# Mutating a minibinder against a DUF5082 domain-containing protein

The target is the DUF5082 domain-containing protein from *Olsenella profusa*.

Target sequence: MARETLQIEMQIDGCSQRMRKIEEALEELRAFRWELSQSHENFHRWVAQTDASALHASELAGVRMGARYAQRVHDALHDELMPGIGHGFEGIACEVDGAERRLSDELERLHAQRMDLMHALDAQAQGRPR

Starting binder sequence: MSAEEILKEIIEKLKKKKKKSSSSNSKKFEKFFRKRLKELPEMLKASGASPEVKREAFSEFLKNYQAFLKISI

Computed backbone of the complex, before any changes:
Amino acid sequence: MARETLQIEMQIDGCSQRMRKIEEALEELRAFRWELSQSHENFHRWVAQTDASALHASELAGVRMGARYAQRVHDALHDELMPGIGHGFEGIACEVDGAERRLSDELERLHAQRMDLMHALDAQAQGRPR
Amino acid sequence: MSAEEILKEIIEKLKKKKKKSSSSNSKKFEKFFRKRLKELPEMLKASGASPEVKREAFSEFLKNYQAFLKISI
Repeated sequence: MARETLQIEMQIDGCSQRMRKIEEALEELRAFRWELSQSHENFHRWVAQTDASALHASELAGVRMGARYAQRVHDALHDELMPGIGHGFEGIACEVDGAERRLSDELERLHAQRMDLMHALDAQAQGRPR
Repeated sequence: MSAEEILKEIIEKLKKKKKKSSSSNSKKFEKFFRKRLKELPEMLKASGASPEVKREAFSEFLKNYQAFLKISI
């Protein structure tokens, strides 16, 4: 095997190895996004359950002070916890979107590079330079 | 810097950001529960709630706290 052919084949293998690592990173990011989305849904379910528990406690007490307590719980959930948690989730989701774009762009670049190398290899097999 | 090193740095940055966000969220939840832990007994006392009503209300409160400990946010 000519040394130039072996060098091109090694470069093709290098591109393929890097592409596989990027694909693994993309799968990791998709799993991370899924977990993040599930946590956000679990939080909303928890909010609904906590709201309902406060209402139930107010009904068991059967007085105006129970209604005030339930209102304070509702306000704390919707005015303080939900916006704060949502802002954090949105920030992380934005970073995930950016990372996915960067990884996808690099994967496309490596794919194009590998195709160019494969064409160069074909040219050597036919006795044509470059 | 190689593209692979950049990719690892991005993923590590995301994991650190999620961990920091989870710590901040935990503080917000603890503040919420601490405040309710003062308010709920006061409401039940002011209402003249029976021991049975108090036990049920605190049981639900505890269930909400335990459910929070199981969510990863």

Every structure and outcome here is a computational prediction, with no laboratory measurement behind it.

## Arg36 to glutamine, Glu39 to aspartate, Ser72 to asparagine

The first mutant of the binder has glutamine in place of Arg36, aspartate in place of Glu39 and asparagine in place of Ser72. Predicted affinity increases, and this becomes the best design so far.

In the binder's first helix, Asp39 still lies against target Tyr69 and adds a salt bridge to target Arg72, while Gln36 largely gives up the arginine's contact with target Val73. In the binder's tail, Asn72 keeps the backbone hydrogen bond to target Ser39. Removing a positive charge near the target's arginine may help, but the three contributions cannot be separated here.

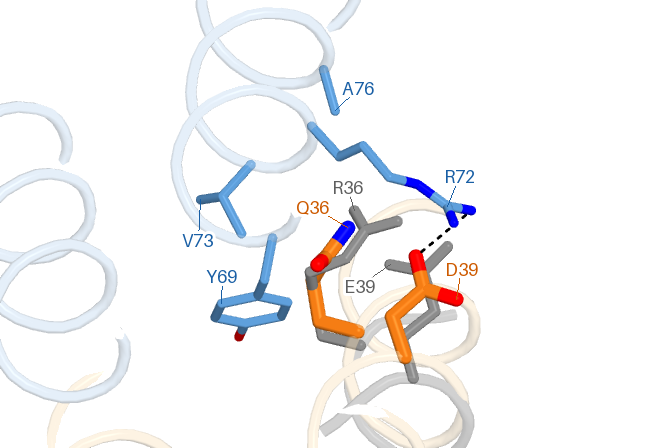
Asp39 and Gln36 in place of Glu39 and Arg36 near target Tyr69, Arg72 and Val73, with old side chains gray, new ones orange and target residues blue. Only one of the repeated predictions is pictured each time, with dashes for its possible hydrogen bonds; some don't hold up in repeat predictions, and the text doesn't count them.

## Lys18 to tryptophan, Leu40 to valine, Glu56 to valine

With tryptophan in place of Lys18 and valine in place of both Leu40 and Glu56, the modelled interaction gets much weaker.

Trp18 covers the lysine's patch of target Phe32, Leu36 and Ile92 and also reaches target Phe89. Val40 stays on target Tyr69, but neighbouring binder Asp39 loses both that ring and its salt bridge. Val56 loses target Leu60 and only grazes target His56. The damage could come from any of the three sites.

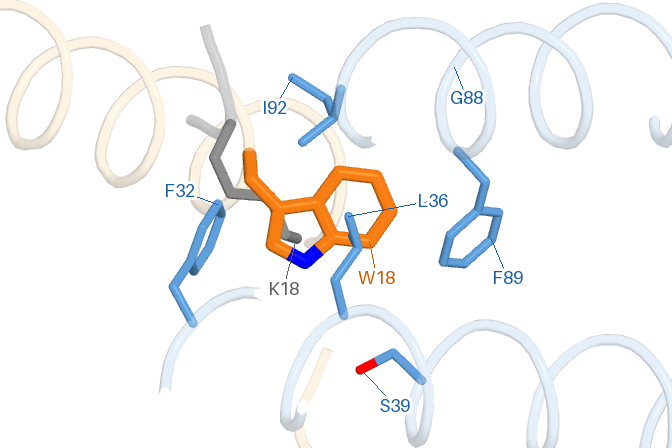
Tryptophan in place of Lys18, beside target Phe32, Leu36, Phe89 and Ile92.

## Lys28 to serine

Serine in place of Lys28 leaves predicted affinity about the same and is not kept. The lysine rests on target Gly84, whereas the short serine just brushes target Leu81. The contact with the glycine appears dispensable.

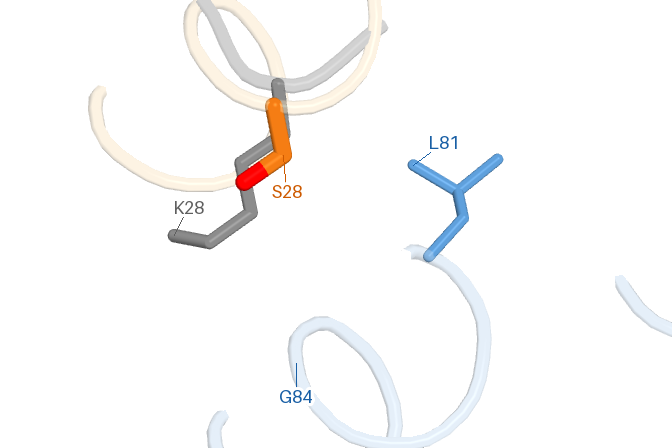
Serine in place of Lys28, near target Leu81 and Gly84.

## Lys18 to tyrosine

Tyrosine in place of Lys18 makes the modelled interaction weaker. The ring retains the lysine's contacts with target Phe32, Leu36 and Ile92 and adds a hydrogen bond to target Ser39, so the local contacts do not explain the loss. Elsewhere, binder Glu12 comes close to the like charge of target Glu28. A rigid ring may seat the helix less comfortably than a flexible lysine does.

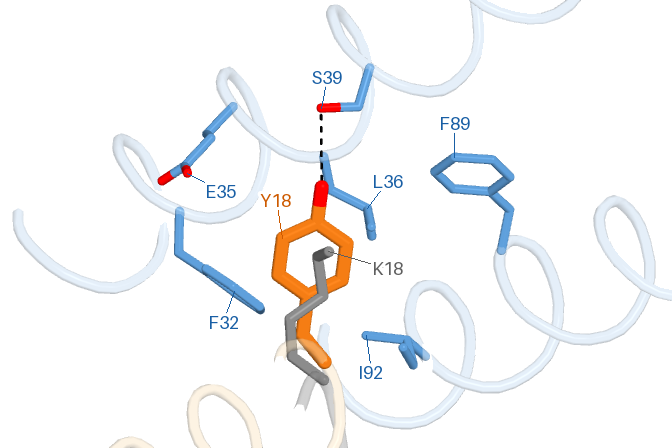
Tyrosine in place of Lys18, among target Phe32, Leu36, Ser39 and Ile92.

## Asn25 to glutamine, Phe32 to tyrosine, Glu60 to valine

This mutant carries glutamine in place of Asn25, tyrosine in place of the binder's Phe32 and valine in place of Glu60. Predicted affinity decreases sharply.

Gln25 remains on target Ile85. Tyr32 keeps target Trp46, Ala76 and Leu77 and touches Leu81, but loses target Thr50 and Val73; its hydroxyl may be unwelcome in this mostly nonpolar site. Val60 cannot make the glutamate's hydrogen bonds to target Ser53 and His56. Both are plausible costs, though neither is isolated.

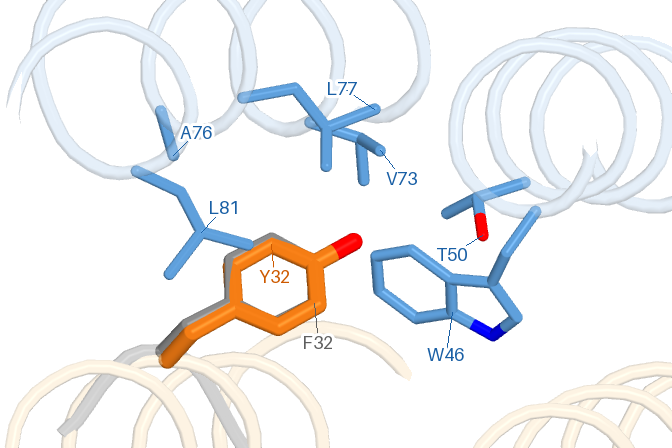
Tyrosine in place of binder Phe32, with target Trp46, Thr50, Val73, Ala76, Leu77 and Leu81.

## Lys35 to glutamate

Predicted affinity is essentially unchanged with glutamate in place of Lys35, and the lysine stays. A salt bridge to target Glu80 becomes a pairing of like charges, which would ordinarily be unfavorable. Binder Lys31 takes over the bridge, however, and may compensate.

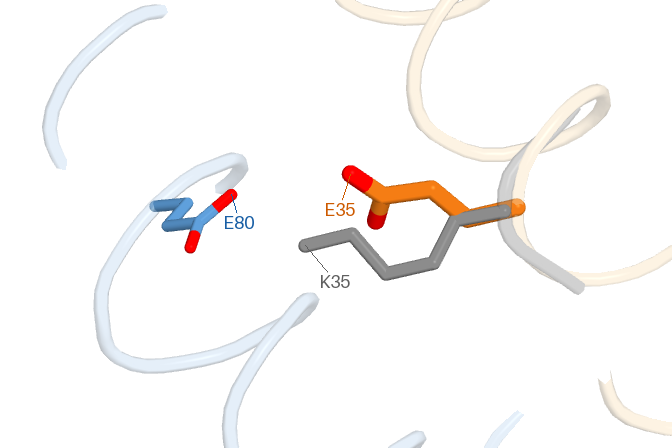
Glutamate in place of Lys35, next to target Glu80.

## Ser47 to glutamine

Glutamine in place of Ser47 makes no appreciable difference to the modelled interaction and is not carried forward. The serine touches target Ala61, and the longer glutamine extends that contact to target Gly62 and Met65. Covering more of this surface seems to bring little.

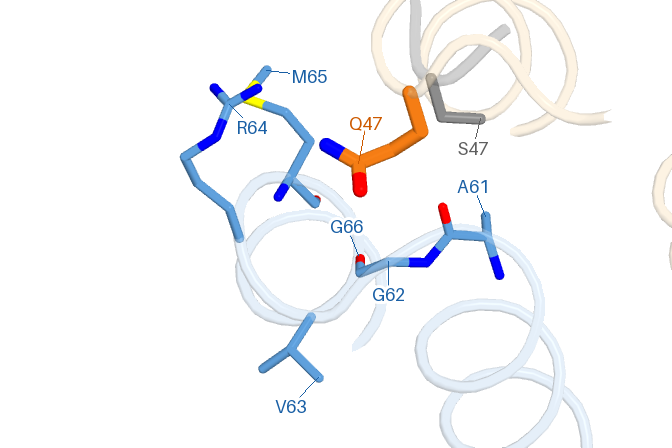
Glutamine in place of Ser47, alongside target Ala61, Gly62 and Met65.

## Glu56 to glutamine

With glutamine in place of Glu56, predicted affinity holds steady, so the glutamate remains. From the binder's second helix, the amide still leans on target Leu60 but loses target His56. Neither the negative charge nor that histidine contact appears essential at this position.

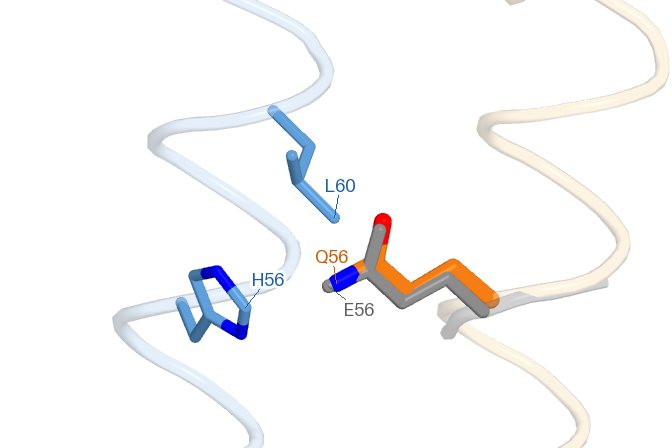
Glutamine in place of Glu56, beside target His56 and Leu60.

## Ile71 to arginine

Arginine in place of Ile71 decreases predicted affinity. This tail residue keeps its contacts with target Asn42 and Trp46, and the arginine adds a hydrogen bond to the backbone of that asparagine. One reading is that the bond does not repay the cost of partly burying a charge where a compact hydrophobic side chain fits.

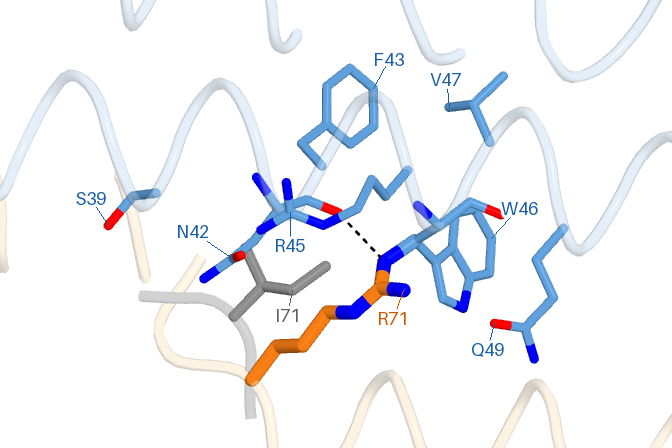
Arginine in place of Ile71, near target Asn42, Arg45 and Trp46.

## Leu40 to tyrosine, Met43 to tryptophan, Glu60 to leucine

Here the binder has tyrosine in place of Leu40, tryptophan in place of Met43 and leucine in place of Glu60. The modelled interaction gets far weaker.

Both aromatics keep their predecessors' partners, and Trp43 adds a hydrogen bond to the backbone of target Met65. Binder Asp39, though, comes off target Tyr69, perhaps through crowding. Leu60 touches target His56 and Ala57 but forfeits the hydrogen bonds to target Ser53 and His56. Losing these bonds again accompanies a large drop, again confounded by other mutations.

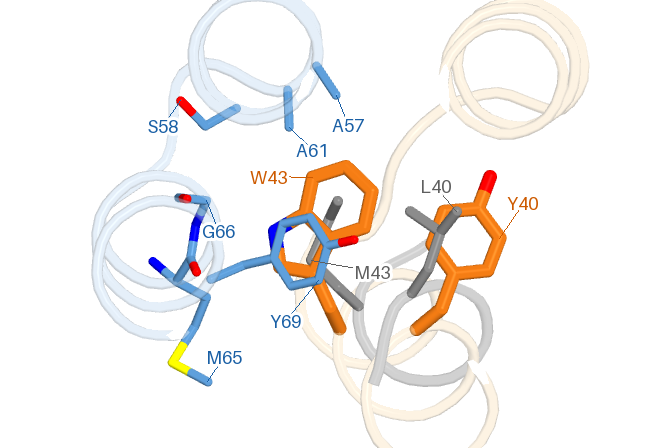
Tryptophan in place of Met43 and tyrosine in place of Leu40, with target Ala57, Ala61, Met65 and Tyr69.

## Leu7 to isoleucine, Leu14 to methionine, Met43 to arginine

Isoleucine in place of Leu7, methionine in place of Leu14 and arginine in place of Met43 together cause a large decrease in predicted affinity.

Ile7 keeps target Ala25 and trades target Leu103 for Lys21 and Ile22, while Met14 stays on target Glu95 and Val96. The original Met43 fills a hollow lined by target Ala57, Ala61, Met65, Gly66 and Tyr69. Arginine keeps only the tyrosine and lies against the positive charge of target Arg72. An emptied hollow and charge repulsion are the likeliest causes, although the other mutations may contribute.

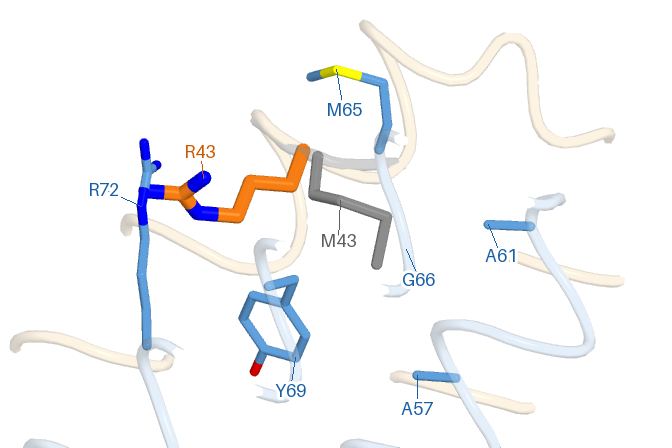
Arginine in place of Met43, with target Ala57, Ala61, Met65, Tyr69 and Arg72.

## Ala46 to leucine

Leucine in place of Ala46 leaves the modelled interaction about as strong as before and is not adopted. Either side chain touches target Met65, so the extra bulk finds no new partner. Binder Asp39 loses its salt bridge to target Arg72 in this mutant, which suggests that the bridge is not decisive.

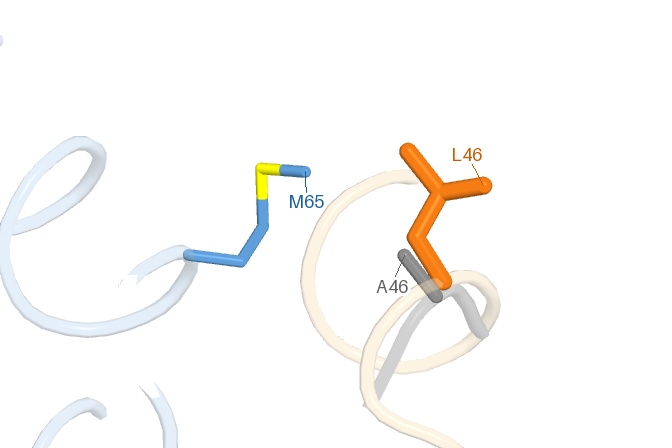
Leucine in place of Ala46, next to target Met65.

## Phe68 to isoleucine

With isoleucine in place of Phe68, the modelled interaction gets stronger, and this mutant becomes the best design so far.

Near the end of the binder's second helix, the phenylalanine touches target Phe43 and Trp46, whereas isoleucine touches only the tryptophan. The contacts alone do not account for the gain. Possibly a smaller hydrophobic side chain fits more easily beside these bulky target rings.

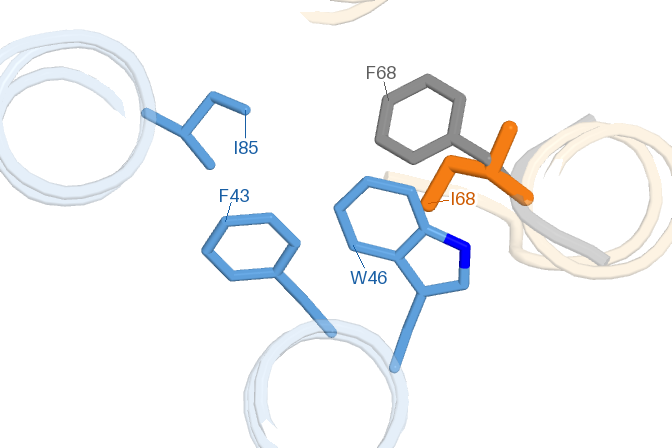
Isoleucine in place of Phe68, near target Phe43, Trp46 and Ile85.

## Asn64 to leucine

Leucine in place of Asn64 decreases predicted affinity greatly. The asparagine makes a backbone hydrogen bond with target Trp46, hydrogen-bonds to target Ser53 and touches target Thr50. Leucine lies against target Trp46, Gln49 and Thr50 but makes neither bond. As this is a single mutation, it is good evidence that the site favors a hydrogen-bonding group over a nonpolar one of similar size.

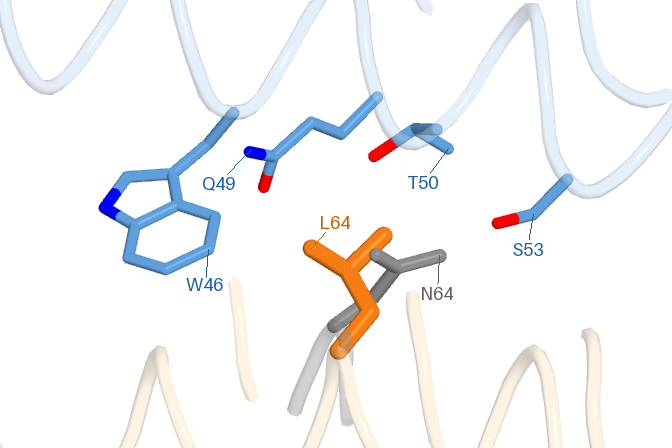
Leucine in place of Asn64, facing target Trp46, Gln49, Thr50 and Ser53.

## Ile11 to valine, Met43 to leucine, Ile68 to phenylalanine

This mutant combines valine in place of Ile11, leucine in place of Met43 and phenylalanine in place of Ile68. The modelled interaction gets weaker.

Binder position 11 shifts from target Glu28 to Leu29, Leu43 loses target Ala57, and Phe68 keeps the isoleucine's contact with target Trp46. Restoring phenylalanine undoes a favorable mutation, making it the natural suspect.

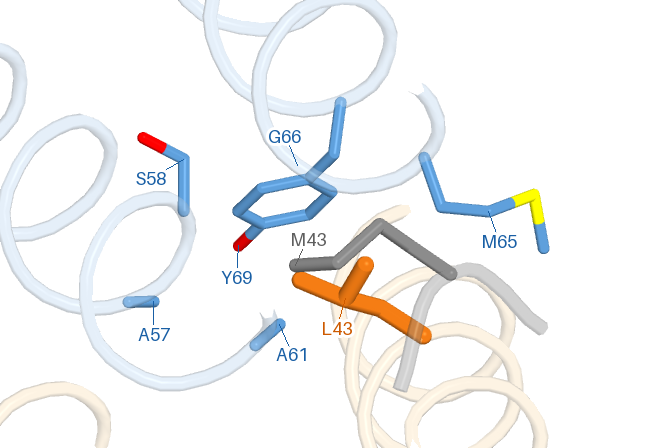
Leucine in place of Met43, among target Ala57, Ala61, Met65, Gly66 and Tyr69.

## Glu4 to tyrosine

Tyrosine in place of Glu4 has no clear effect on predicted affinity and is not retained. At the start of the binder's first helix, the glutamate scarcely reaches target Lys21, while the ring settles against it. The contact is probably too peripheral to matter.

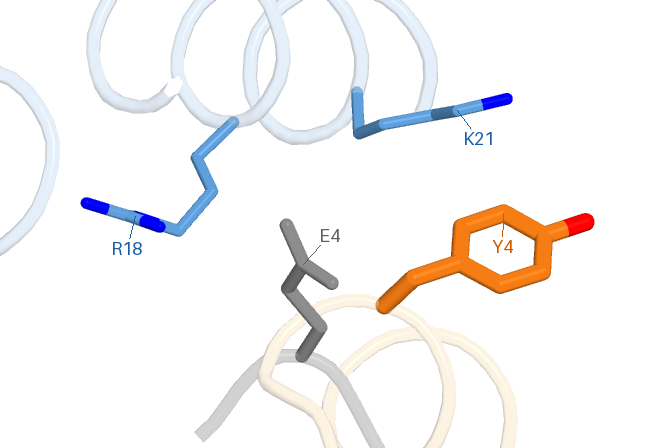
Tyrosine in place of Glu4, near target Arg18 and Lys21.

## Met43 to leucine

On its own, leucine in place of Met43 leaves predicted affinity about level, and the methionine stays. Leucine again misses target Ala57 but holds target Ala61, Met65, Gly66 and Tyr69, apparently filling enough of the hollow. The loss in the earlier mutant containing Leu43 therefore more likely comes from binder Phe68, Val11 or the combination.

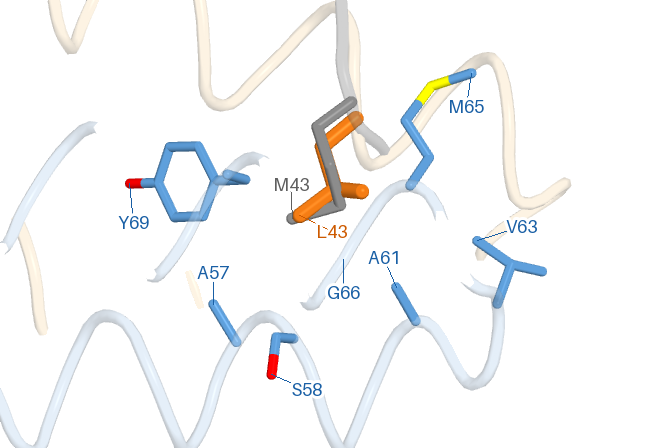
Leucine in place of Met43, beside target Ala57, Ala61, Met65, Gly66 and Tyr69.

## Asp39 to glutamate

With glutamate in place of Asp39, the modelled interaction is much the same, so the aspartate is kept. Both acids touch target Tyr69 and pair with target Arg72. Since this restores the starting residue at no evident cost, the first mutant's gain probably owes more to binder Gln36 or Asn72.

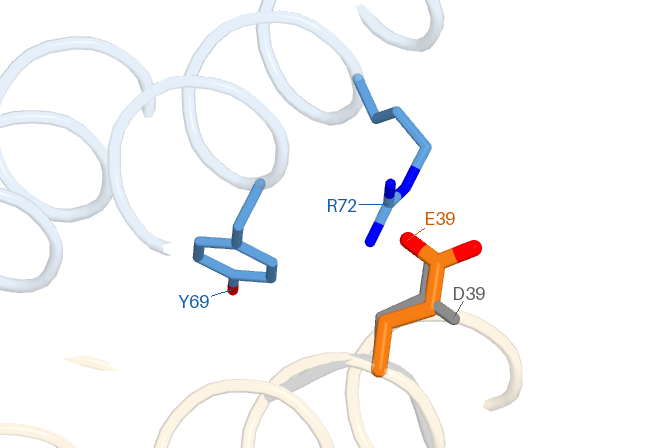
Glutamate in place of Asp39, with target Tyr69 and Arg72.

## Lys35 to arginine

Arginine in place of Lys35 brings no real change in predicted affinity and is not taken up. In the best design so far, the lysine sits near the like charge of target Arg72; arginine instead forms a salt bridge with target Glu80. That looks favorable, but lysine, glutamate and arginine all fare alike here, perhaps because water screens these charges.

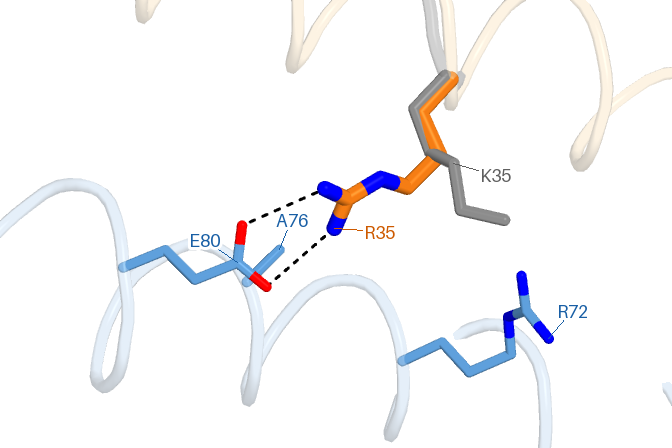
Arginine in place of Lys35, near target Arg72, Ala76 and Glu80.

## The design with Gln36, Asp39, Ile68 and Asn72

The best design overall has glutamine in place of Arg36, aspartate in place of Glu39, isoleucine in place of Phe68 and asparagine in place of Ser72. Its predicted affinity is higher than that of the starting binder, and its interface is modelled with confidence. In this structure, binder Gln36 hydrogen-bonds to target Tyr69.

Final binder sequence: MSAEEILKEIIEKLKKKKKKSSSSNSKKFEKFFRKQLKDLPEMLKASGASPEVKREAFSEFLKNYQAILKINI

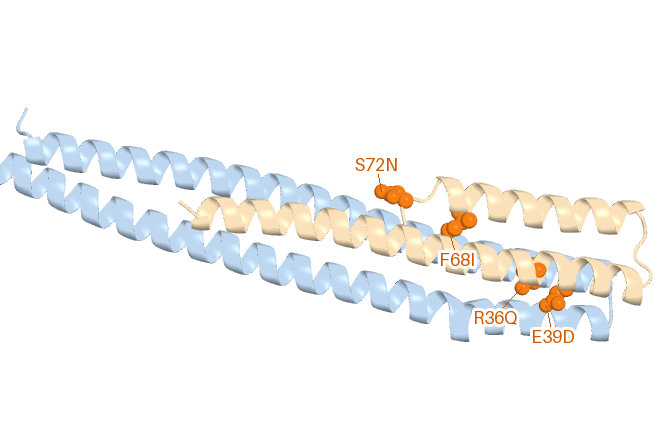
The whole final complex, with the target pale blue, the binder pale orange and the side chains that differ from the start as orange spheres.

## What this target wants from a binder

The predictions favor hydrophobic cover around target Trp46, supplied by binder Phe29, Phe32, Phe33, Ile68 and Ile71. Isoleucine does better than phenylalanine at 68 and better than arginine at 71. The case for the three phenylalanines rests mainly on their contacts, since none is mutated alone.

Beside that core, they favor hydrogen-bonding partners for target Trp46, Ser53 and His56. Binder Asn64 has the clearest support. Binder Glu60 probably matters too, though it is only replaced alongside other mutations. Nonpolar side chains are best avoided at both.

At binder position 43, the predictions favor a medium-sized hydrophobic residue, methionine or leucine, for the hollow by target Met65 and Tyr69; mutants containing arginine or tryptophan there fare much worse. Nearby, they support glutamine at binder position 36 with either acid at 39. At binder position 18, they prefer lysine to an aromatic ring.

The mutations tried singly at binder positions 4, 28, 35, 46, 47 and 56 make little difference. An added contact or salt bridge at these margins does not by itself raise predicted affinity, so the predictions favor preserving the central hydrogen bonds and refining the hydrophobic fit beside them.